Editing a nanobody against a bacterial HIT family protein

The surface covered by this nanobody, on a bacterial HIT family protein, consisted of a tryptophan on a strand, neighbouring loops that supplied prolines, a glycine and a leucine, and a few polar helix residues. All structures and outcomes here came from computational prediction, and none was measured in a laboratory.

Target sequence: MKTFGNFDPRSIVAEDDLFTLIWDKYPVSPGHLLIVVKRPVARFQELTDNERSRLMHWMAWSTDHLYSTLQPKPDGINFGLNDGEAAGQTVGQLHFHMIPRYRGDAPDPRGGVRFVLPERARYW

Starting nanobody: EVQLQASGGGLVQAGGSLRLSCAASGSTFILPSVAWYRQSPGKERELVAKSKVEITTYADSVKGRFTISNDAAKNTVDLQMNSLKPEDTAVYYCNAGVVDYRGRGIDFYDVWGQGTQVTVSS

Predicted complex (target, then binder):
Amino acid sequence: MKTFGNFDPRSIVAEDDLFTLIWDKYPVSPGHLLIVVKRPVARFQELTDNERSRLMHWMAWSTDHLYSTLQPKPDGINFGLNDGEAAGQTVGQLHFHMIPRYRGDAPDPRGGVRFVLPERARYW
Amino acid sequence: EVQLQASGGGLVQAGGSLRLSCAASGSTFILPSVAWYRQSPGKERELVAKSKVEITTYADSVKGRFTISNDAAKNTVDLQMNSLKPEDTAVYYCNAGVVDYRGRGIDFYDVWGQGTQVTVSS
């Protein structure tokens, strides 16, 4: 399984015994943050109950952190996980994306995560 | 690059208070760590207060009297100084670690502000 290896210490936002939070080195947007499981597991269903509960905690913490520290402040956030190769998982170690959004960063932001399949995303 | 501008210094009587501000400017950035240092004539620069990842550290000589905080409305990092003593007289400098998103990448560096003079008369 492909993993993240060692992180640049400067990219580490926070960590605990189950997860490391890092700034994505190739950010989609300013503040693009990854919540990375420390255990070498790939799929969401492989997470323990404790890991899933902690992931939710880190999602909430990251939301507050991004809104309180980014300058300028984001106007929204897309949350996502690429679970499986068909969903675009390239690094096998499970990692959750937090992608801050800024007014005007797309001409029409409607659909959001639906655009993982662009031909089918619009319902309007 | 992100730039820091310190302000709020001045002349104050012993026992008085001052609030220093460190304003950050730049395009898109995060300050994961911020600190205030001070330097008296003939002495080396010393750490006064540091805030990093919700952990705050103070020099022993200022504990209980100084408070470092963020002011999100002003985009500043402030140092509230109470119960000032003549030995607090110094030039105060702010310092920050920076995560900078100018362009399409990410950069990490430290930056210093210009000093602001604090003079405490007895």

Numbering is sequential along each chain and follows no antibody scheme. The binder met the target through T28, F29 and I30 in its CDR1 loop and V99, Y101, I106 and F108 in CDR3. Every edit was made to the binder, on the best design so far.

Trial 1 changed I to W at position 30, where isoleucine lay against target W23, T69 and L70. The variant was predicted to bind far worse. It could not be placed reliably on the target, perhaps because the indole was too bulky for this spot.

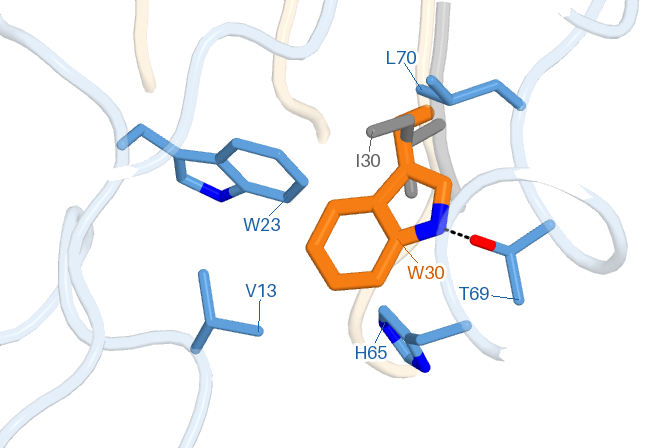
I to W at position 30 near target W23, T69 and L70, with the old side chain gray, the new one orange and target residues blue. Dashes in these pictures mark polar contacts in a single prediction; the discussion ignores those that don't recur across predictions.

Trial 2 combined T to A at position 28 with F to I at position 29. The threonine had touched target P30 and P72, while the phenylalanine rested on target Q71 and shared a backbone hydrogen bond with it. Predicted binding was worse. The complex was uncertain, and neither edit could be blamed alone.

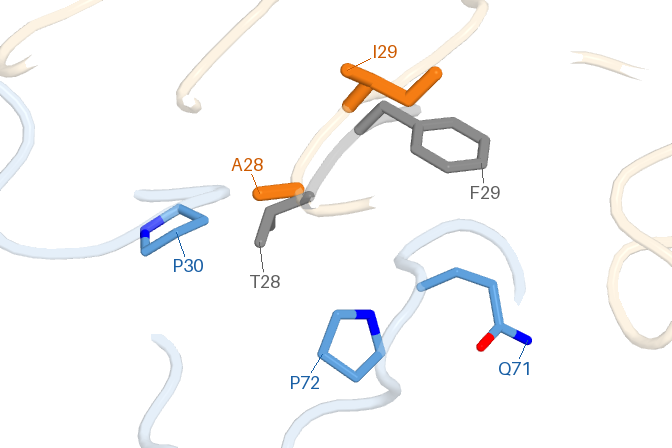
T to A at position 28 and F to I at position 29, near target P30, Q71 and P72.

Trial 3 changed Y to N at position 101. The tyrosine had covered target P27, P30 and G31 and hydrogen bonded to the G31 backbone. This design was predicted to bind far worse and had no dependable placement. A small amide probably could not replace the ring's broad surface.

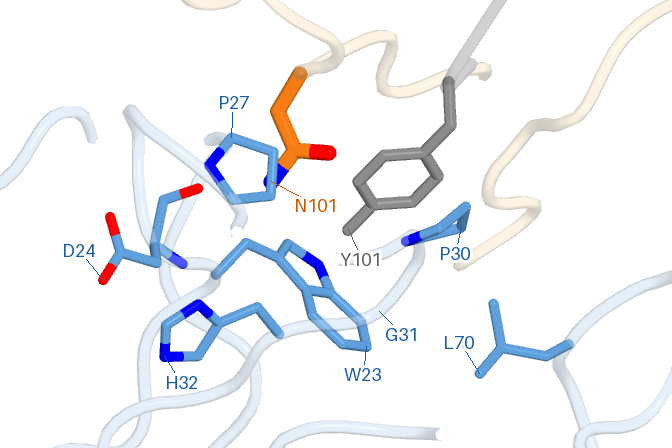
Y to N at position 101, overlaid on the earlier pose, near target P27, P30 and G31.

Trial 4 paired F to M at position 29, beside target Q71, with F to Y at position 108, where the ring met target R10, S11 and W23. The pair was predicted to bind worse. Its contacts were too uncertain to explain why.

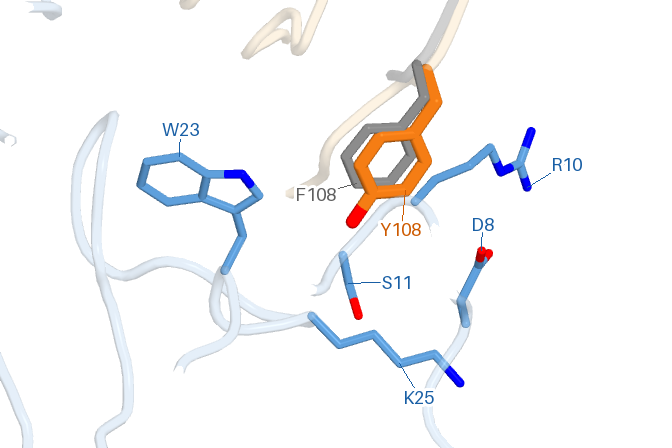
F to Y at position 108, near target R10, S11 and W23.

Trial 5 changed Y to M at position 101, replacing the ring over target P27, P30 and G31. The prediction was for far worse binding, with no trustworthy arrangement of the chains. A flexible hydrophobic side chain was apparently no substitute for a flat ring.

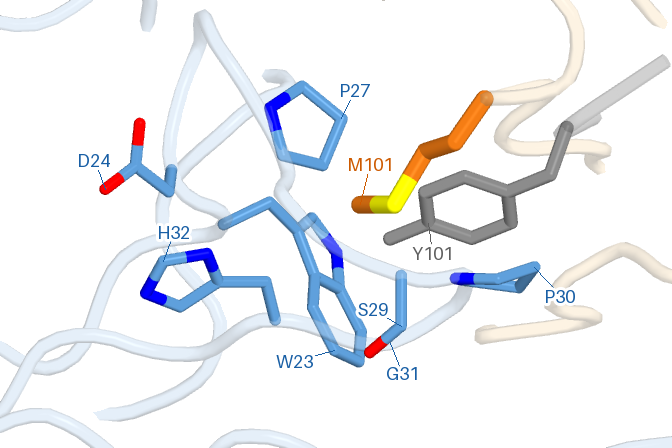
Y to M at position 101, near target P27, P30 and G31.

Trial 6 joined F to L at position 29, next to target Q71, with I to D at position 30, which touched target W23, T69 and L70. It was predicted to bind far worse, and its position on the target was unclear. Burying a charge may have been costly, though that edit was not tested alone.

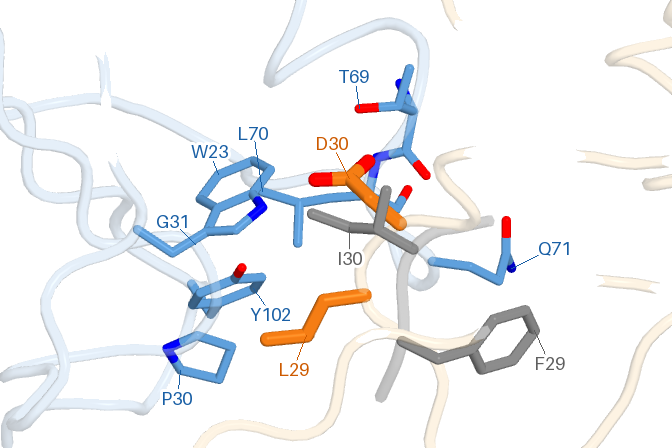
F to L at position 29 and I to D at position 30, overlaid on the earlier pose, near target W23, L70 and Q71.

Trial 7 changed I to T at position 30 and Y to F at position 101. The isoleucine had contacted target W23, T69 and L70, and the tyrosine target P27, P30 and G31. The variant was predicted to bind better, and both edits were carried forward. Binder T30 kept the same neighbours and added a hydrogen bond to the target T69 backbone. Binder F101 lost target P27 and the hydrogen bond to G31 but reached W23 and L70, while binder T28 gained target Y102. Either the new hydrogen bond or the ring's more hydrophobic setting could have been responsible.

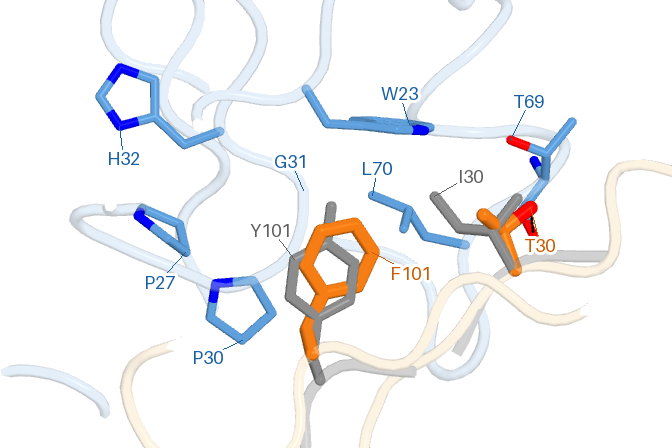
I to T at position 30 and Y to F at position 101, near target W23, P30, T69 and L70.

Trial 8 changed T to F at position 28, which now touched target P30, P72 and Y102. Predicted binding was better, making this the best design so far. The phenylalanine met the same three residues, probably covering them more fully, since aromatic rings sit well against prolines and other aromatics.

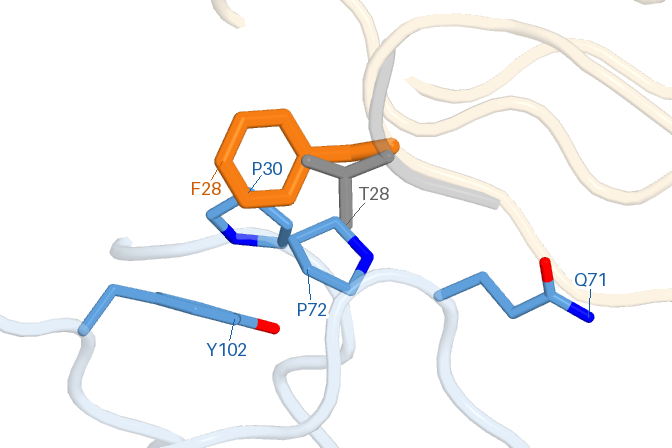
T to F at position 28, near target P30, P72 and Y102.

Trial 9 changed S to A at position 27, where serine only grazed target Q71 and P72. The variant was predicted to bind about as well and was not kept. Alanine was equally peripheral, which likely explained the result.

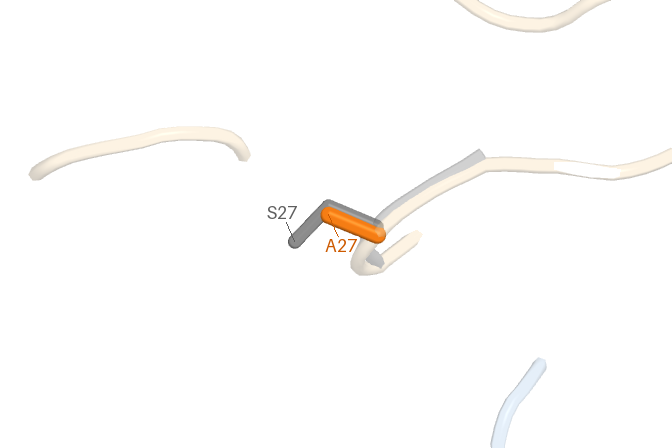
S to A at position 27, with no target residue close enough to draw.

Trial 10 changed F to N at position 101, whose ring lay against target W23, P30, G31 and L70. Binding was predicted to be far worse. No reliable complex emerged, again suggesting that a small polar group suited this largely nonpolar patch poorly.

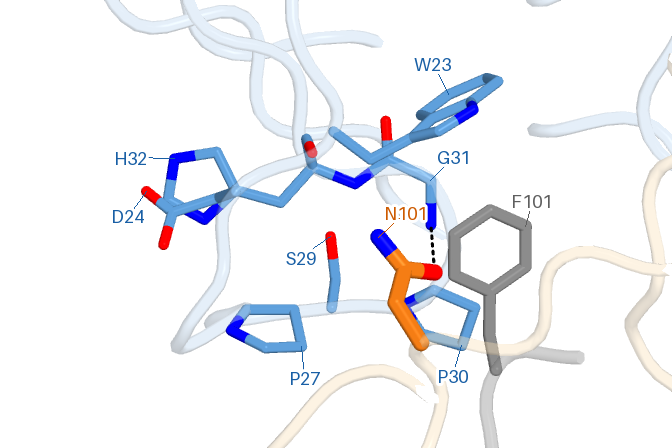
F to N at position 101, near target W23, P30 and G31.

Trial 11 changed F to S at position 108, where the ring by then rested on target R10 and S11. This design was predicted to bind worse. Serine still touched R10 and made a backbone hydrogen bond to it, but lost S11. The bond apparently did not repay the lost packing.

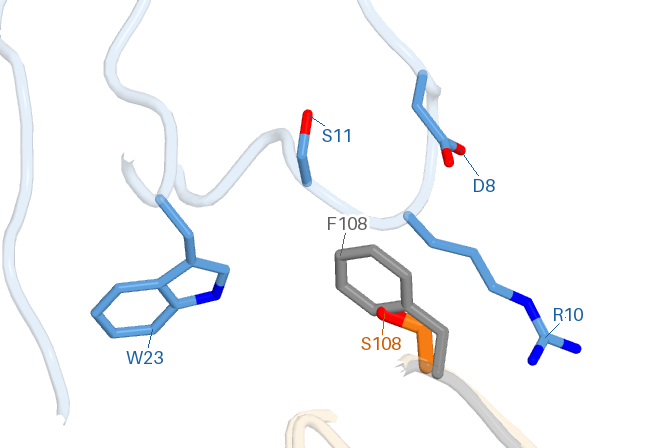
F to S at position 108, near target R10 and S11.

Trial 12 changed S to K at position 27, on the fringe of target Q71 and P72. Predicted binding was essentially unchanged, so serine stayed. Lysine only brushed Q71, and a new backbone hydrogen bond between binder F28 and target Q71 brought no evident benefit.

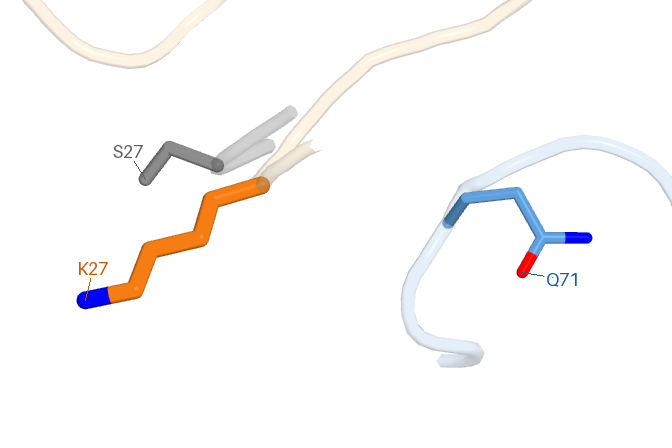
S to K at position 27, near target Q71.

Trial 13 changed F to R at position 101, amid target W23, P30, G31 and L70. The variant was predicted to bind far worse and could not be positioned with confidence. This patch probably offered little to compensate a buried positive charge.

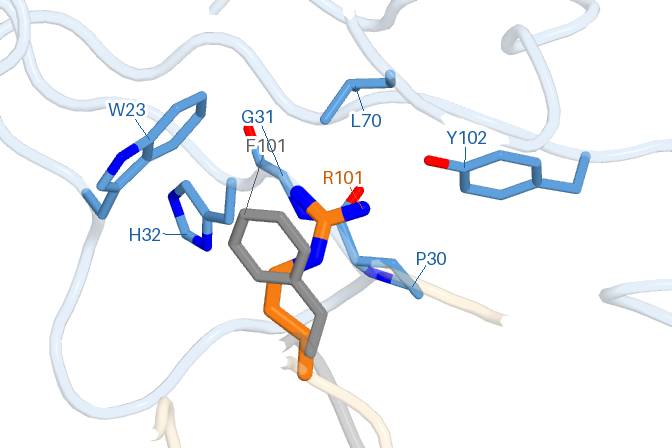
F to R at position 101, overlaid on the earlier pose, near target W23, P30 and L70.

Trial 14 combined F to Q at position 28, which lay on target P30, P72 and Y102, with F to M at position 108, on target R10 and S11. Together they were predicted to bind far worse. Binder Q28 lost target Y102, while binder M108 kept both neighbours and added a backbone hydrogen bond to R10. Binder I106 moved from target W23 to P27. Losing either ring could have contributed.

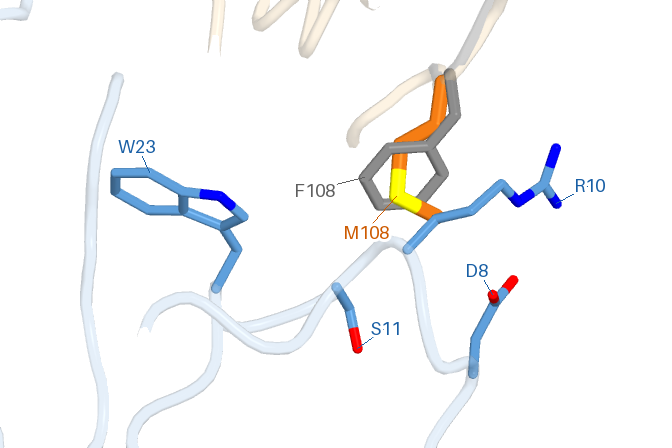
F to M at position 108, near target R10 and S11.

Trial 15 changed F to W at position 101, where phenylalanine contacted target W23, P30, G31 and L70. This variant was predicted to bind better and became the best design so far. Tryptophan held all four contacts and added target P27, so its larger ring system seemed to span the whole patch.

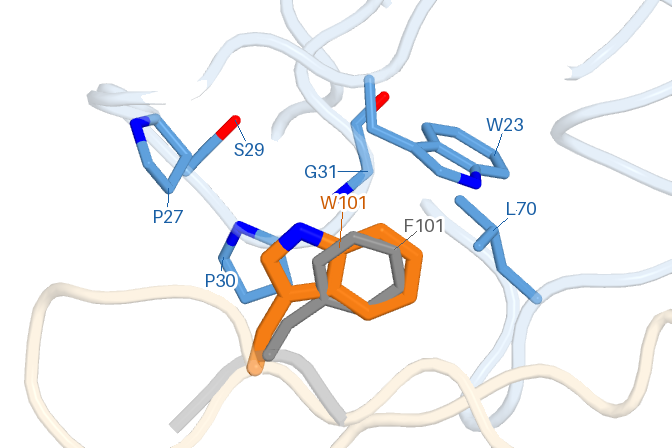
F to W at position 101, near target W23, P27, P30 and L70.

Trial 16 changed W to Y at position 101, replacing the indole that bridged target W23, P27, P30, G31 and L70. Predicted binding was worse. Tyrosine restored the hydrogen bond to the G31 backbone but gave up W23 and L70, although binder T30 regained contact with target W23. Broad nonpolar coverage seemed to matter more than that bond.

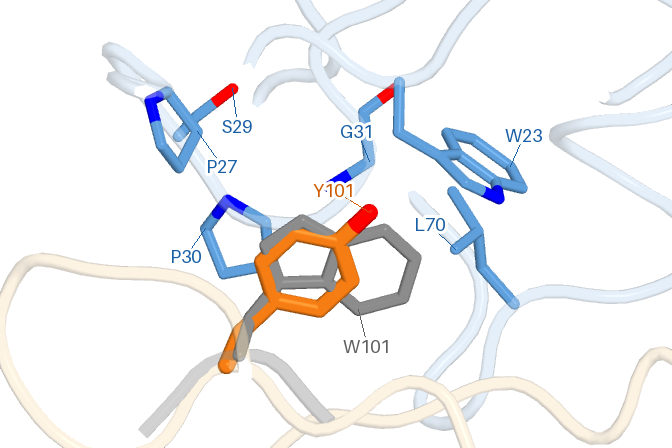
W to Y at position 101, near target W23, P27, G31 and L70.

Trial 17 paired F to G at position 29, against target Q71, with V to H at position 99, against target W23. The result was predicted to bind far worse. Glycine kept the backbone hydrogen bond but lost the packing, while histidine touched W23 and hydrogen bonded to it. Binder F28 left target P30, P72 and Y102 for Q71, and binder T30 gained packing against target T69. Glycine may have loosened CDR1, but the two edits were not separated.

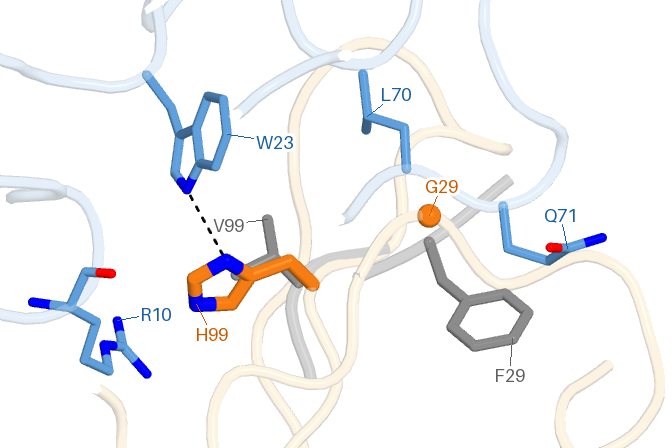
F to G at position 29 and V to H at position 99, near target W23 and Q71.

The best design overall came from trial 15 and carried T to F at position 28, I to T at position 30 and Y to W at position 101. It was predicted to bind far better than the start, with moderate confidence in the modelled interface.

Final nanobody: EVQLQASGGGLVQAGGSLRLSCAASGSFFTLPSVAWYRQSPGKERELVAKSKVEITTYADSVKGRFTISNDAAKNTVDLQMNSLKPEDTAVYYCNAGVVDWRGRGIDFYDVWGQGTQVTVSS

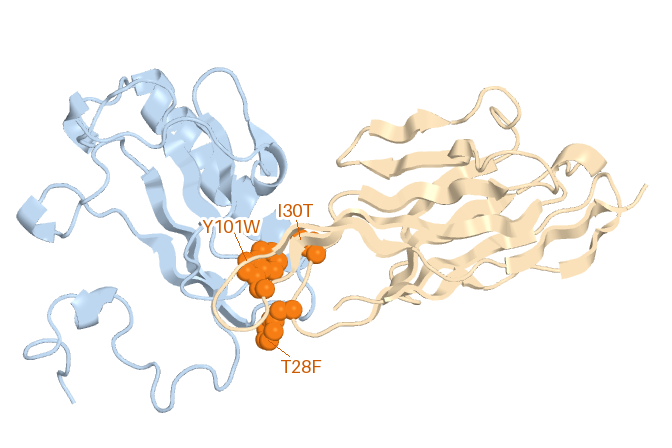
The final complex, with the target pale blue, the binder pale orange and side chains that differ from the start as orange spheres.

The predictions favored a large aromatic at binder position 101, best of all tryptophan, reaching from target W23 and L70 to P27, P30 and G31. They also favored phenylalanine at position 28, against target P30, P72 and Y102. Threonine at position 30 offered a hydrogen bond to the target T69 backbone, though its benefit was never isolated. The remaining contacts came from binder F29 on target Q71, binder V99 and I106 on target W23, and binder F108 on target R10 and S11, while position 27 mattered little. The single edits to avoid, on these predictions, were non-aromatic residues at 101, tryptophan at 30 and serine at 108. Trading a ring's packing for a hydrogen bond was repeatedly disfavored.